User: What chemical problem does this site on ribosome-recycling factor from Erysipelotrichaceae pose for a 63-residue minibinder?

Target: MSKFTELAKSRMDKVISNFESNLSVIRTGRPNPNMISGIEIDYYGAPTPLSQMGQITVVEGTQLVVKLFDPSQLRAVEKAINAANLGLNAQNDGVVVRMLVPALTEATRKDLTKDVNKLLEEAKVAIRNERRDVNDLVKKDEELREDDQKRELENVQKATDDFIKHAEAIATAKNEEIMSI

Starting binder: SLLSDAEVEALARRVYEATIQNGGDYREAMRALRRAAGNRVDYRRLPRVMLRVARQEAERENR

Expert: A binder must cover the target's aromatic Tyr43, Tyr44 and Phe69 while accommodating polar neighbours such as Asp70 and Ser72. Initially, binder helix 3 supplies most contacts, joined by Tyr26 from helix 2. All structures and binding effects here are computed, not measured.

User: Call the best design so far the parent sequence. With binder mutations Leu51Pro and Arg55Lys, would binding stay the same?

Expert: No, it is predicted to decrease. In helix 3, Leu51 rests against target Tyr43, Met53 and Phe69, and Arg55 against target Gln52 and Phe69. The variant has no reliable pose. Proline may disrupt the helix, though neither mutation is isolated.

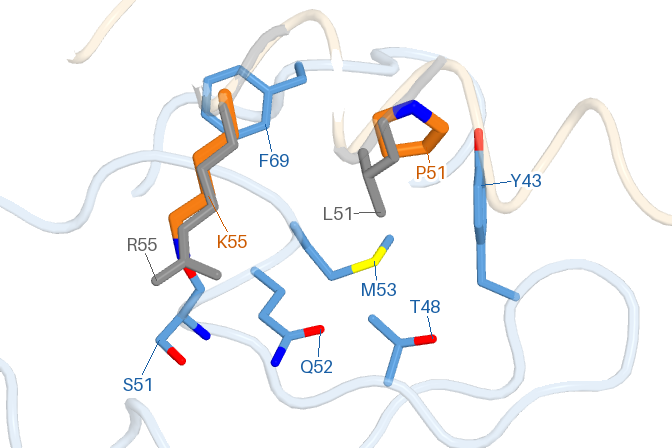
Leu51Pro and Arg55Lys near target Tyr43, Met53 and Phe69, with old side chains gray, new ones orange and target residues blue. In every panel, a dashed line is a polar contact in that particular model; the text follows the consensus of the predictions, so the two can differ.

User: How does Tyr26Glu change binding?

Expert: It erodes predicted binding. Tyr26 hydrogen-bonds to target Tyr43 and lies against Phe69 and Asp70. The variant cannot be placed confidently; perhaps glutamate repels that aspartate.

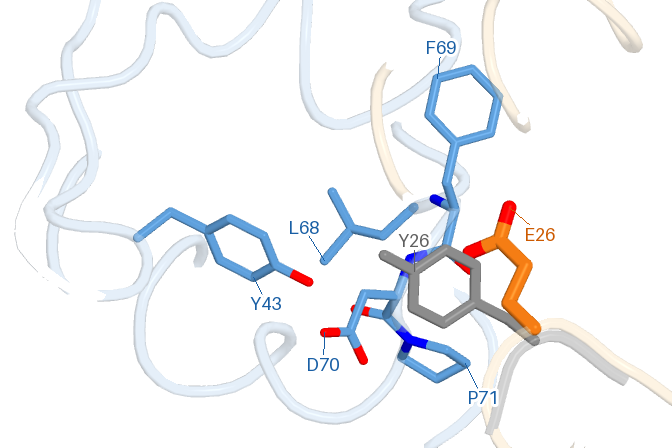
Tyr26Glu near target Tyr43, Phe69 and Asp70.

User: After Leu51Trp and Asn62Thr, does the binder hold more or less avidly?

Expert: Less avidly, the prediction suggests, with no clear pose. Tryptophan may be too bulky for leucine's place among target Tyr43, Met53 and Phe69. Binder Asn62, late in helix 3, only grazes target Gln55.

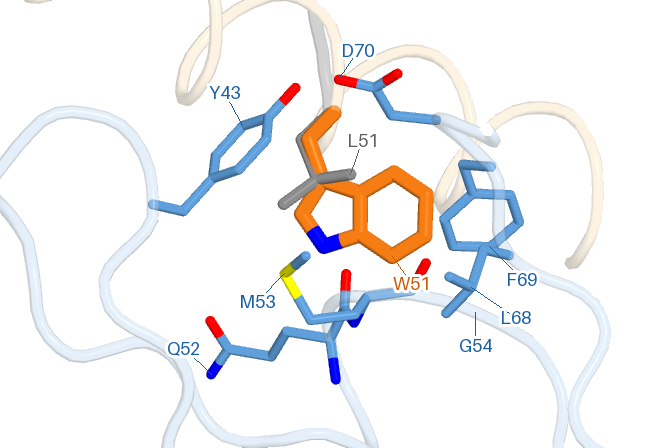
Leu51Trp near target Tyr43, Met53 and Phe69.

User: In what direction, if any, would Ala58Phe move binding?

Expert: Upward, as modelled, making this the parent sequence. At this helix 3 position, alanine reaches only target Phe69, while phenylalanine also meets Gln55, Lys67 and Leu68, probably burying more surface.

The pose shifts too. Binder Tyr16 and Ile20 gain contacts with target Asp70 and Pro71, respectively. Binder Tyr26 leaves target Phe69 and Asp70, and trades its hydrogen bond to Tyr43 for one to Tyr44's backbone.

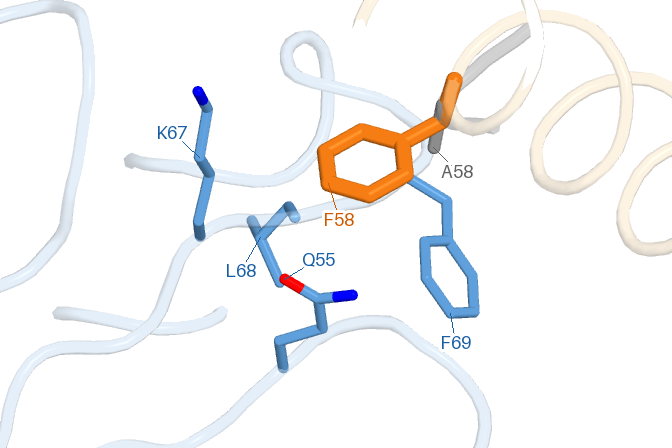
Ala58Phe near target Gln55, Lys67, Leu68 and Phe69.

User: Does the Ala54Ile variant outperform the parent sequence?

Expert: No, it is predicted to underperform. Ala54, in helix 3, touches target Phe69 and Asp70. With isoleucine the placement becomes uncertain, suggesting that its branched side chain fits poorly in these particular surroundings.

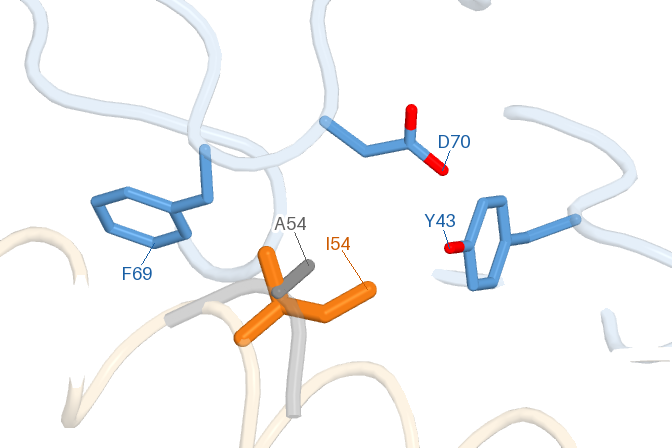
Ala54Ile near target Tyr43, Phe69 and Asp70.

User: If Gly24Asn, Tyr26Phe and Arg55Trp were the only differences, would binding hold steady?

Expert: No, predicted binding falls sharply, and no dependable pose emerges. Loop residue Gly24 brushes target Ser72, Tyr26 hydrogen-bonds to the target backbone at Tyr44 and Gly45, and Arg55 contacts target Phe69. Removing the tyrosine hydroxyl could matter, as could the added bulk elsewhere.

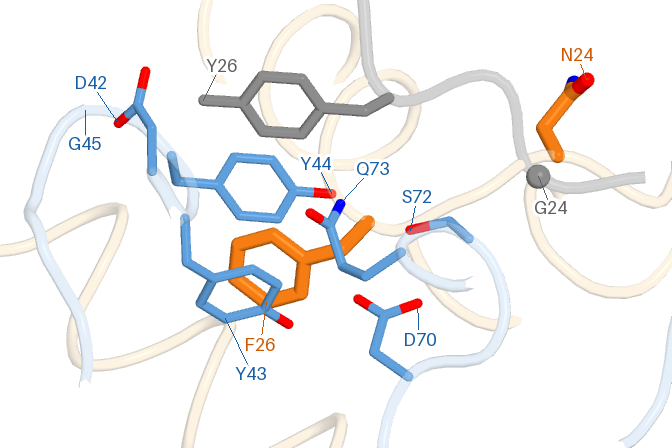
Tyr26Phe and Gly24Asn near target Tyr44, Gly45 and Ser72.

User: Briefly, what do Asn39Pro, Ala54Ile and Arg55Lys do to binding?

Expert: They erode it severely in the prediction, leaving the pose unresolved. Loop residue Asn39 has no steady target contact, whereas Ala54 and Arg55 both meet target Phe69. Disturbed packing there is plausible, but proline might also distort the loop.

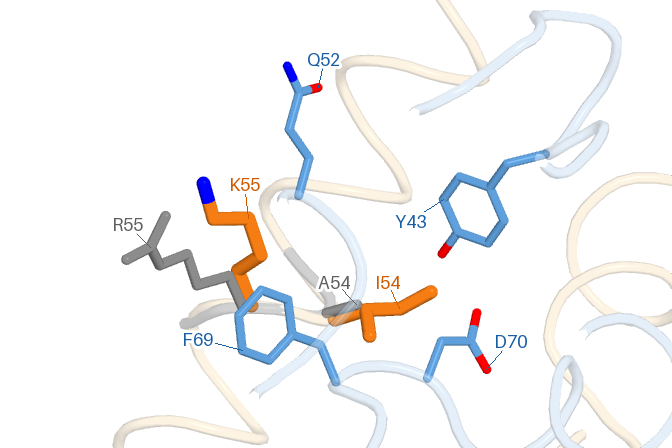
Ala54Ile and Arg55Lys near target Phe69 and Asp70.

User: Is binding more or less avid after Tyr16Met, Thr19Ser and Pro47Gly?

Expert: Less avid, as computed. In helix 1, position 16 loses its hydrogen bond to target Phe69's backbone and its contact with Asp70, while position 19 loses faint contacts. In helix 3, Pro47 sits against target Tyr44 and Ala46, but glycine merely skims Tyr43 and Tyr44. New contacts from binder Arg44 to target Gly45 and Ala46 apparently cannot compensate.

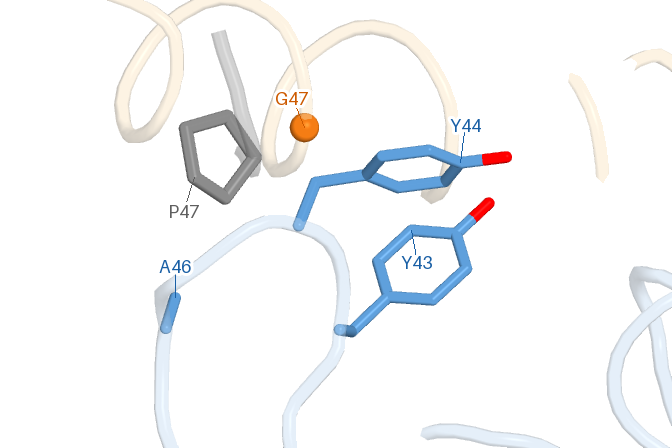
Pro47Gly near target Tyr43, Tyr44 and Ala46.

User: Which way, if any, would Tyr26Phe, Pro47Arg and Ala54Val move binding?

Expert: Steeply downward, by prediction, with no trustworthy pose. Phenylalanine lacks Tyr26's hydrogen-bonding hydroxyl, arginine replaces a compact ring beside target Tyr44 and Ala46, and valine adds bulk near target Phe69 and Asp70. Any of these could contribute.

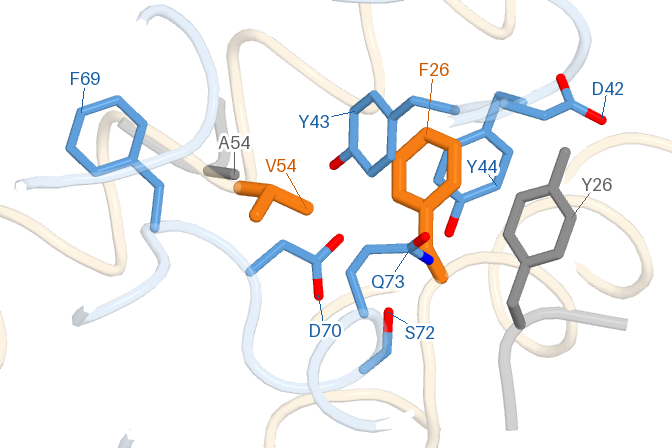
Tyr26Phe and Ala54Val near target Tyr44, Phe69 and Asp70.

User: Would a variant with Gln21Ala, Met30Ile and Arg45Glu beat the parent sequence?

Expert: Yes, it is predicted to, and all three mutations are kept. Positions 21 and 45, in helices 1 and 3, lack steady target contacts before and after, and position 30, in helix 2, loses target Tyr44. The pose shifts, bringing binder Ile20 onto target Asp70 and binder Pro47 onto target Tyr43 while other contacts disappear. These exchanges do not clearly explain the gain.

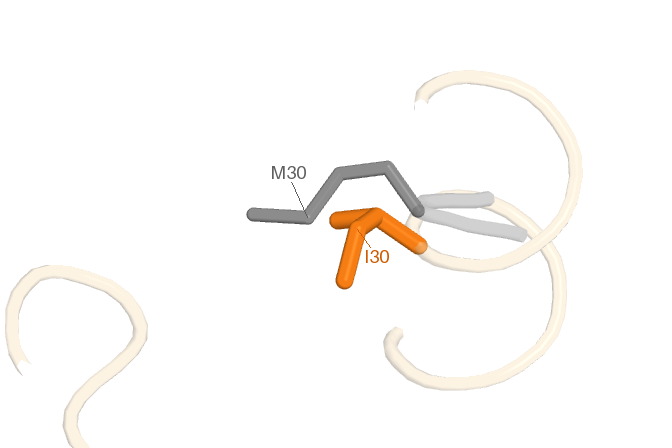
Met30Ile, with no target residue close enough to draw.

User: With Tyr26Ser and Ala54Ile, would binding remain the same?

Expert: No, predicted binding increases, and both mutations carry forward. Where Tyr26 leans on target Tyr44, serine hydrogen-bonds to Tyr44, Asp70 and Ser72. Ile54 keeps alanine's contact with target Phe69 and adds Asp70. Binder Arg27 and Ile30 also settle against target Tyr44, with Ile30 reaching target Tyr43 too.

Since Ala54Ile alone fares worse in an earlier parent, the smaller serine or the intervening pose shift may make room for it.

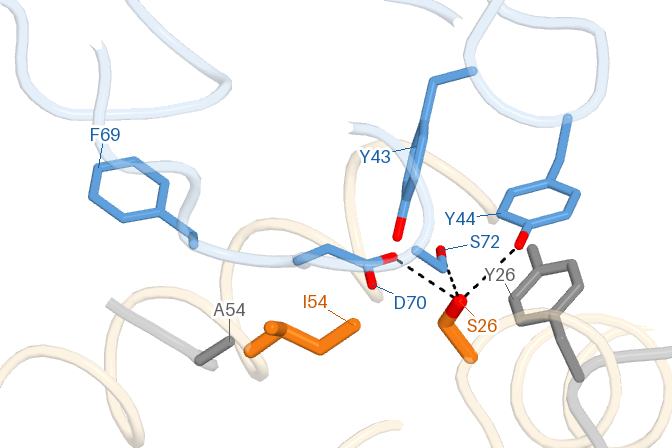
Tyr26Ser and Ala54Ile near target Tyr44, Phe69, Asp70 and Ser72.

User: How do Arg27Phe and Arg48Tyr affect binding?

Expert: They greatly weaken modelled binding. Arg27, in helix 2, lies against target Tyr44. Arg48, in helix 3, meets target Ala46 and Thr48 and hydrogen-bonds to target Pro47's backbone. The variant finds no convincing placement, perhaps because rigid rings fit less readily than flexible arginines.

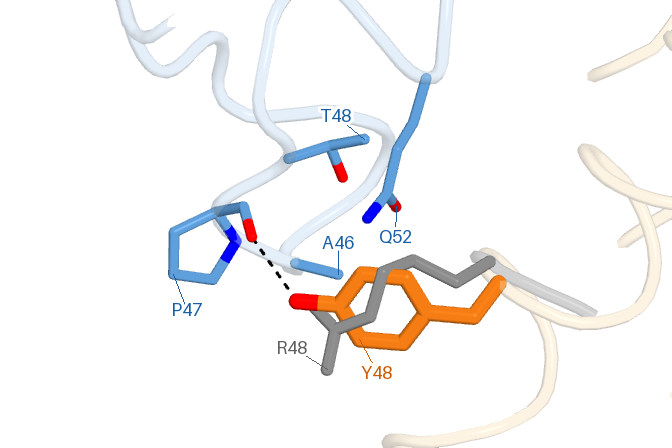
Arg48Tyr near target Ala46, Pro47 and Thr48.

User: After Asn22Ala, Tyr43Pro and Arg48Thr, does the binder hold more or less avidly?

Expert: More avidly, as predicted, so this becomes the parent sequence. Binder positions 22 and 43, in helices 1 and 3, make no lasting target contact either way. Threonine gives up Arg48's hydrogen bond and only brushes target Ala46, so the contacts leave the gain unexplained.

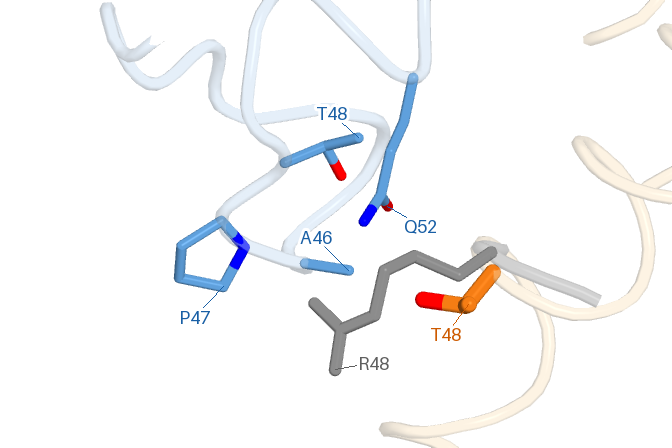
Arg48Thr near target Ala46, Pro47 and Thr48.

User: In what direction, if any, do Arg27Gln and Pro47Leu move binding?

Expert: Far downward, as computed, with no reliable pose. Arg27 touches target Tyr44, and binder Pro47 nestles against target Tyr43, Tyr44 and Ala46. Leucine may match that surface poorly, though losing the arginine could also matter.

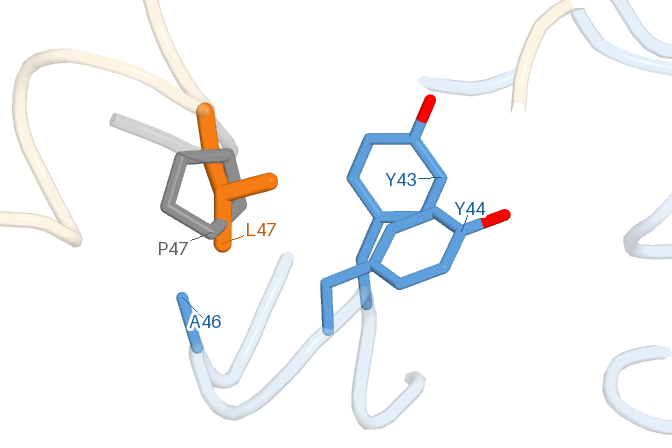
Pro47Leu near target Tyr43, Tyr44 and Ala46.

User: Does the Ser26Lys variant outperform the parent sequence?

Expert: No, its predicted binding is much weaker. Serine's hydrogen bonds to target Tyr44, Asp70 and Ser72 give way to simple contact with Asp70, which binder Ile54 no longer reaches. Despite its complementary charge, lysine seems unable to replace the small hydroxyl.

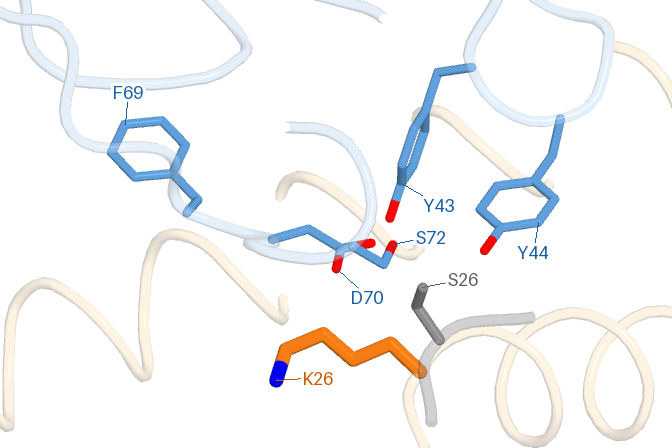
Ser26Lys near target Tyr44, Asp70 and Ser72.

User: If Arg44Lys were the only difference, would binding stay the same?

Expert: Yes, it is predicted to stay about the same, and the parent sequence keeps arginine. Either side chain at this helix 3 position only grazes target Ala46 and carries a positive charge, which probably explains the tolerance.

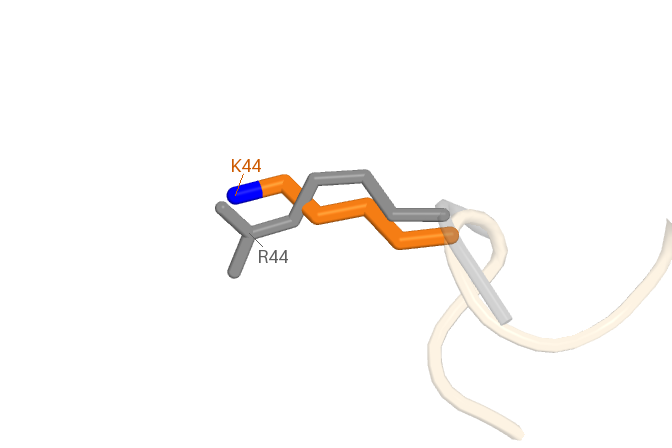
Arg44Lys, with no target residue close enough to draw.

User: What do Arg27Lys, Pro47Ala and Phe58Ile do to binding?

Expert: They sharply reduce predicted binding and leave the pose uncertain. Arg27 and Pro47 both cover target Tyr44, while Phe58 spans target Gln55, Lys67, Leu68 and Phe69. Smaller replacements may loosen both patches, but their effects cannot be separated.

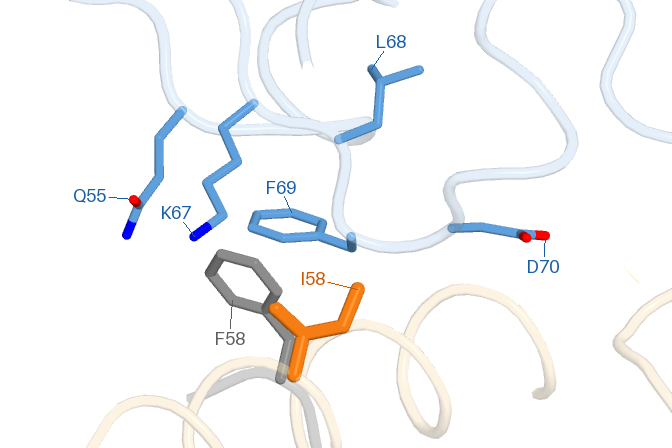
Phe58Ile near target Gln55, Lys67, Leu68 and Phe69.

User: Which design is best overall?

Expert: The one combining Gln21Ala, Asn22Ala, Tyr26Ser, Met30Ile, Tyr43Pro, Arg45Glu, Arg48Thr, Ala54Ile and Ala58Phe. It is predicted to bind far better than the start, with a confidently modelled interface.

Final binder: SLLSDAEVEALARRVYEATIAAGGDSREAIRALRRAAGNRVDPRELPTVMLRVIRQEFERENR

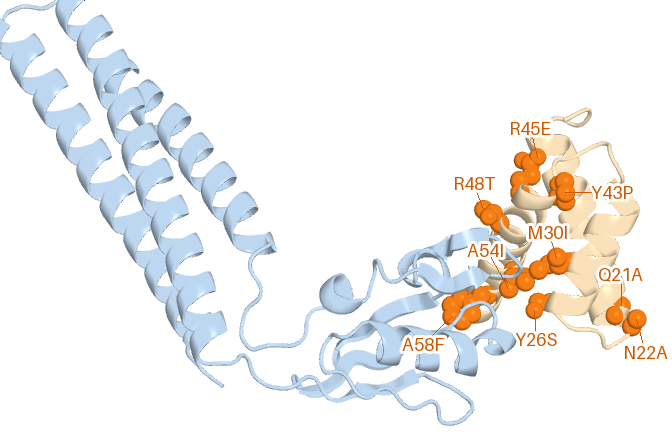
The final complex, with the target pale blue, the binder pale orange and side chains that differ from the start as orange spheres.

User: What does this target want from a binder?

Expert: The predictions favor nonpolar cover for its aromatic residues. Binder Ile30, Pro47 and Leu51 cover the target's Tyr43 and Tyr44 patch, helped by Arg27 and by Arg34, which hydrogen-bonds to Tyr44's backbone. Binder Ile54, Arg55 and the large aromatic Phe58 gather around target Phe69. Between these patches, a small hydroxyl at binder position 26 links target Tyr44, Asp70 and Ser72, and Ile54 appears in a favored variant only alongside that serine.

The predictions disfavor glutamate or lysine at position 26. Variants replacing binder Arg27, Pro47, Leu51 or Arg55 also fare worse, though each carries other mutations that may share the blame.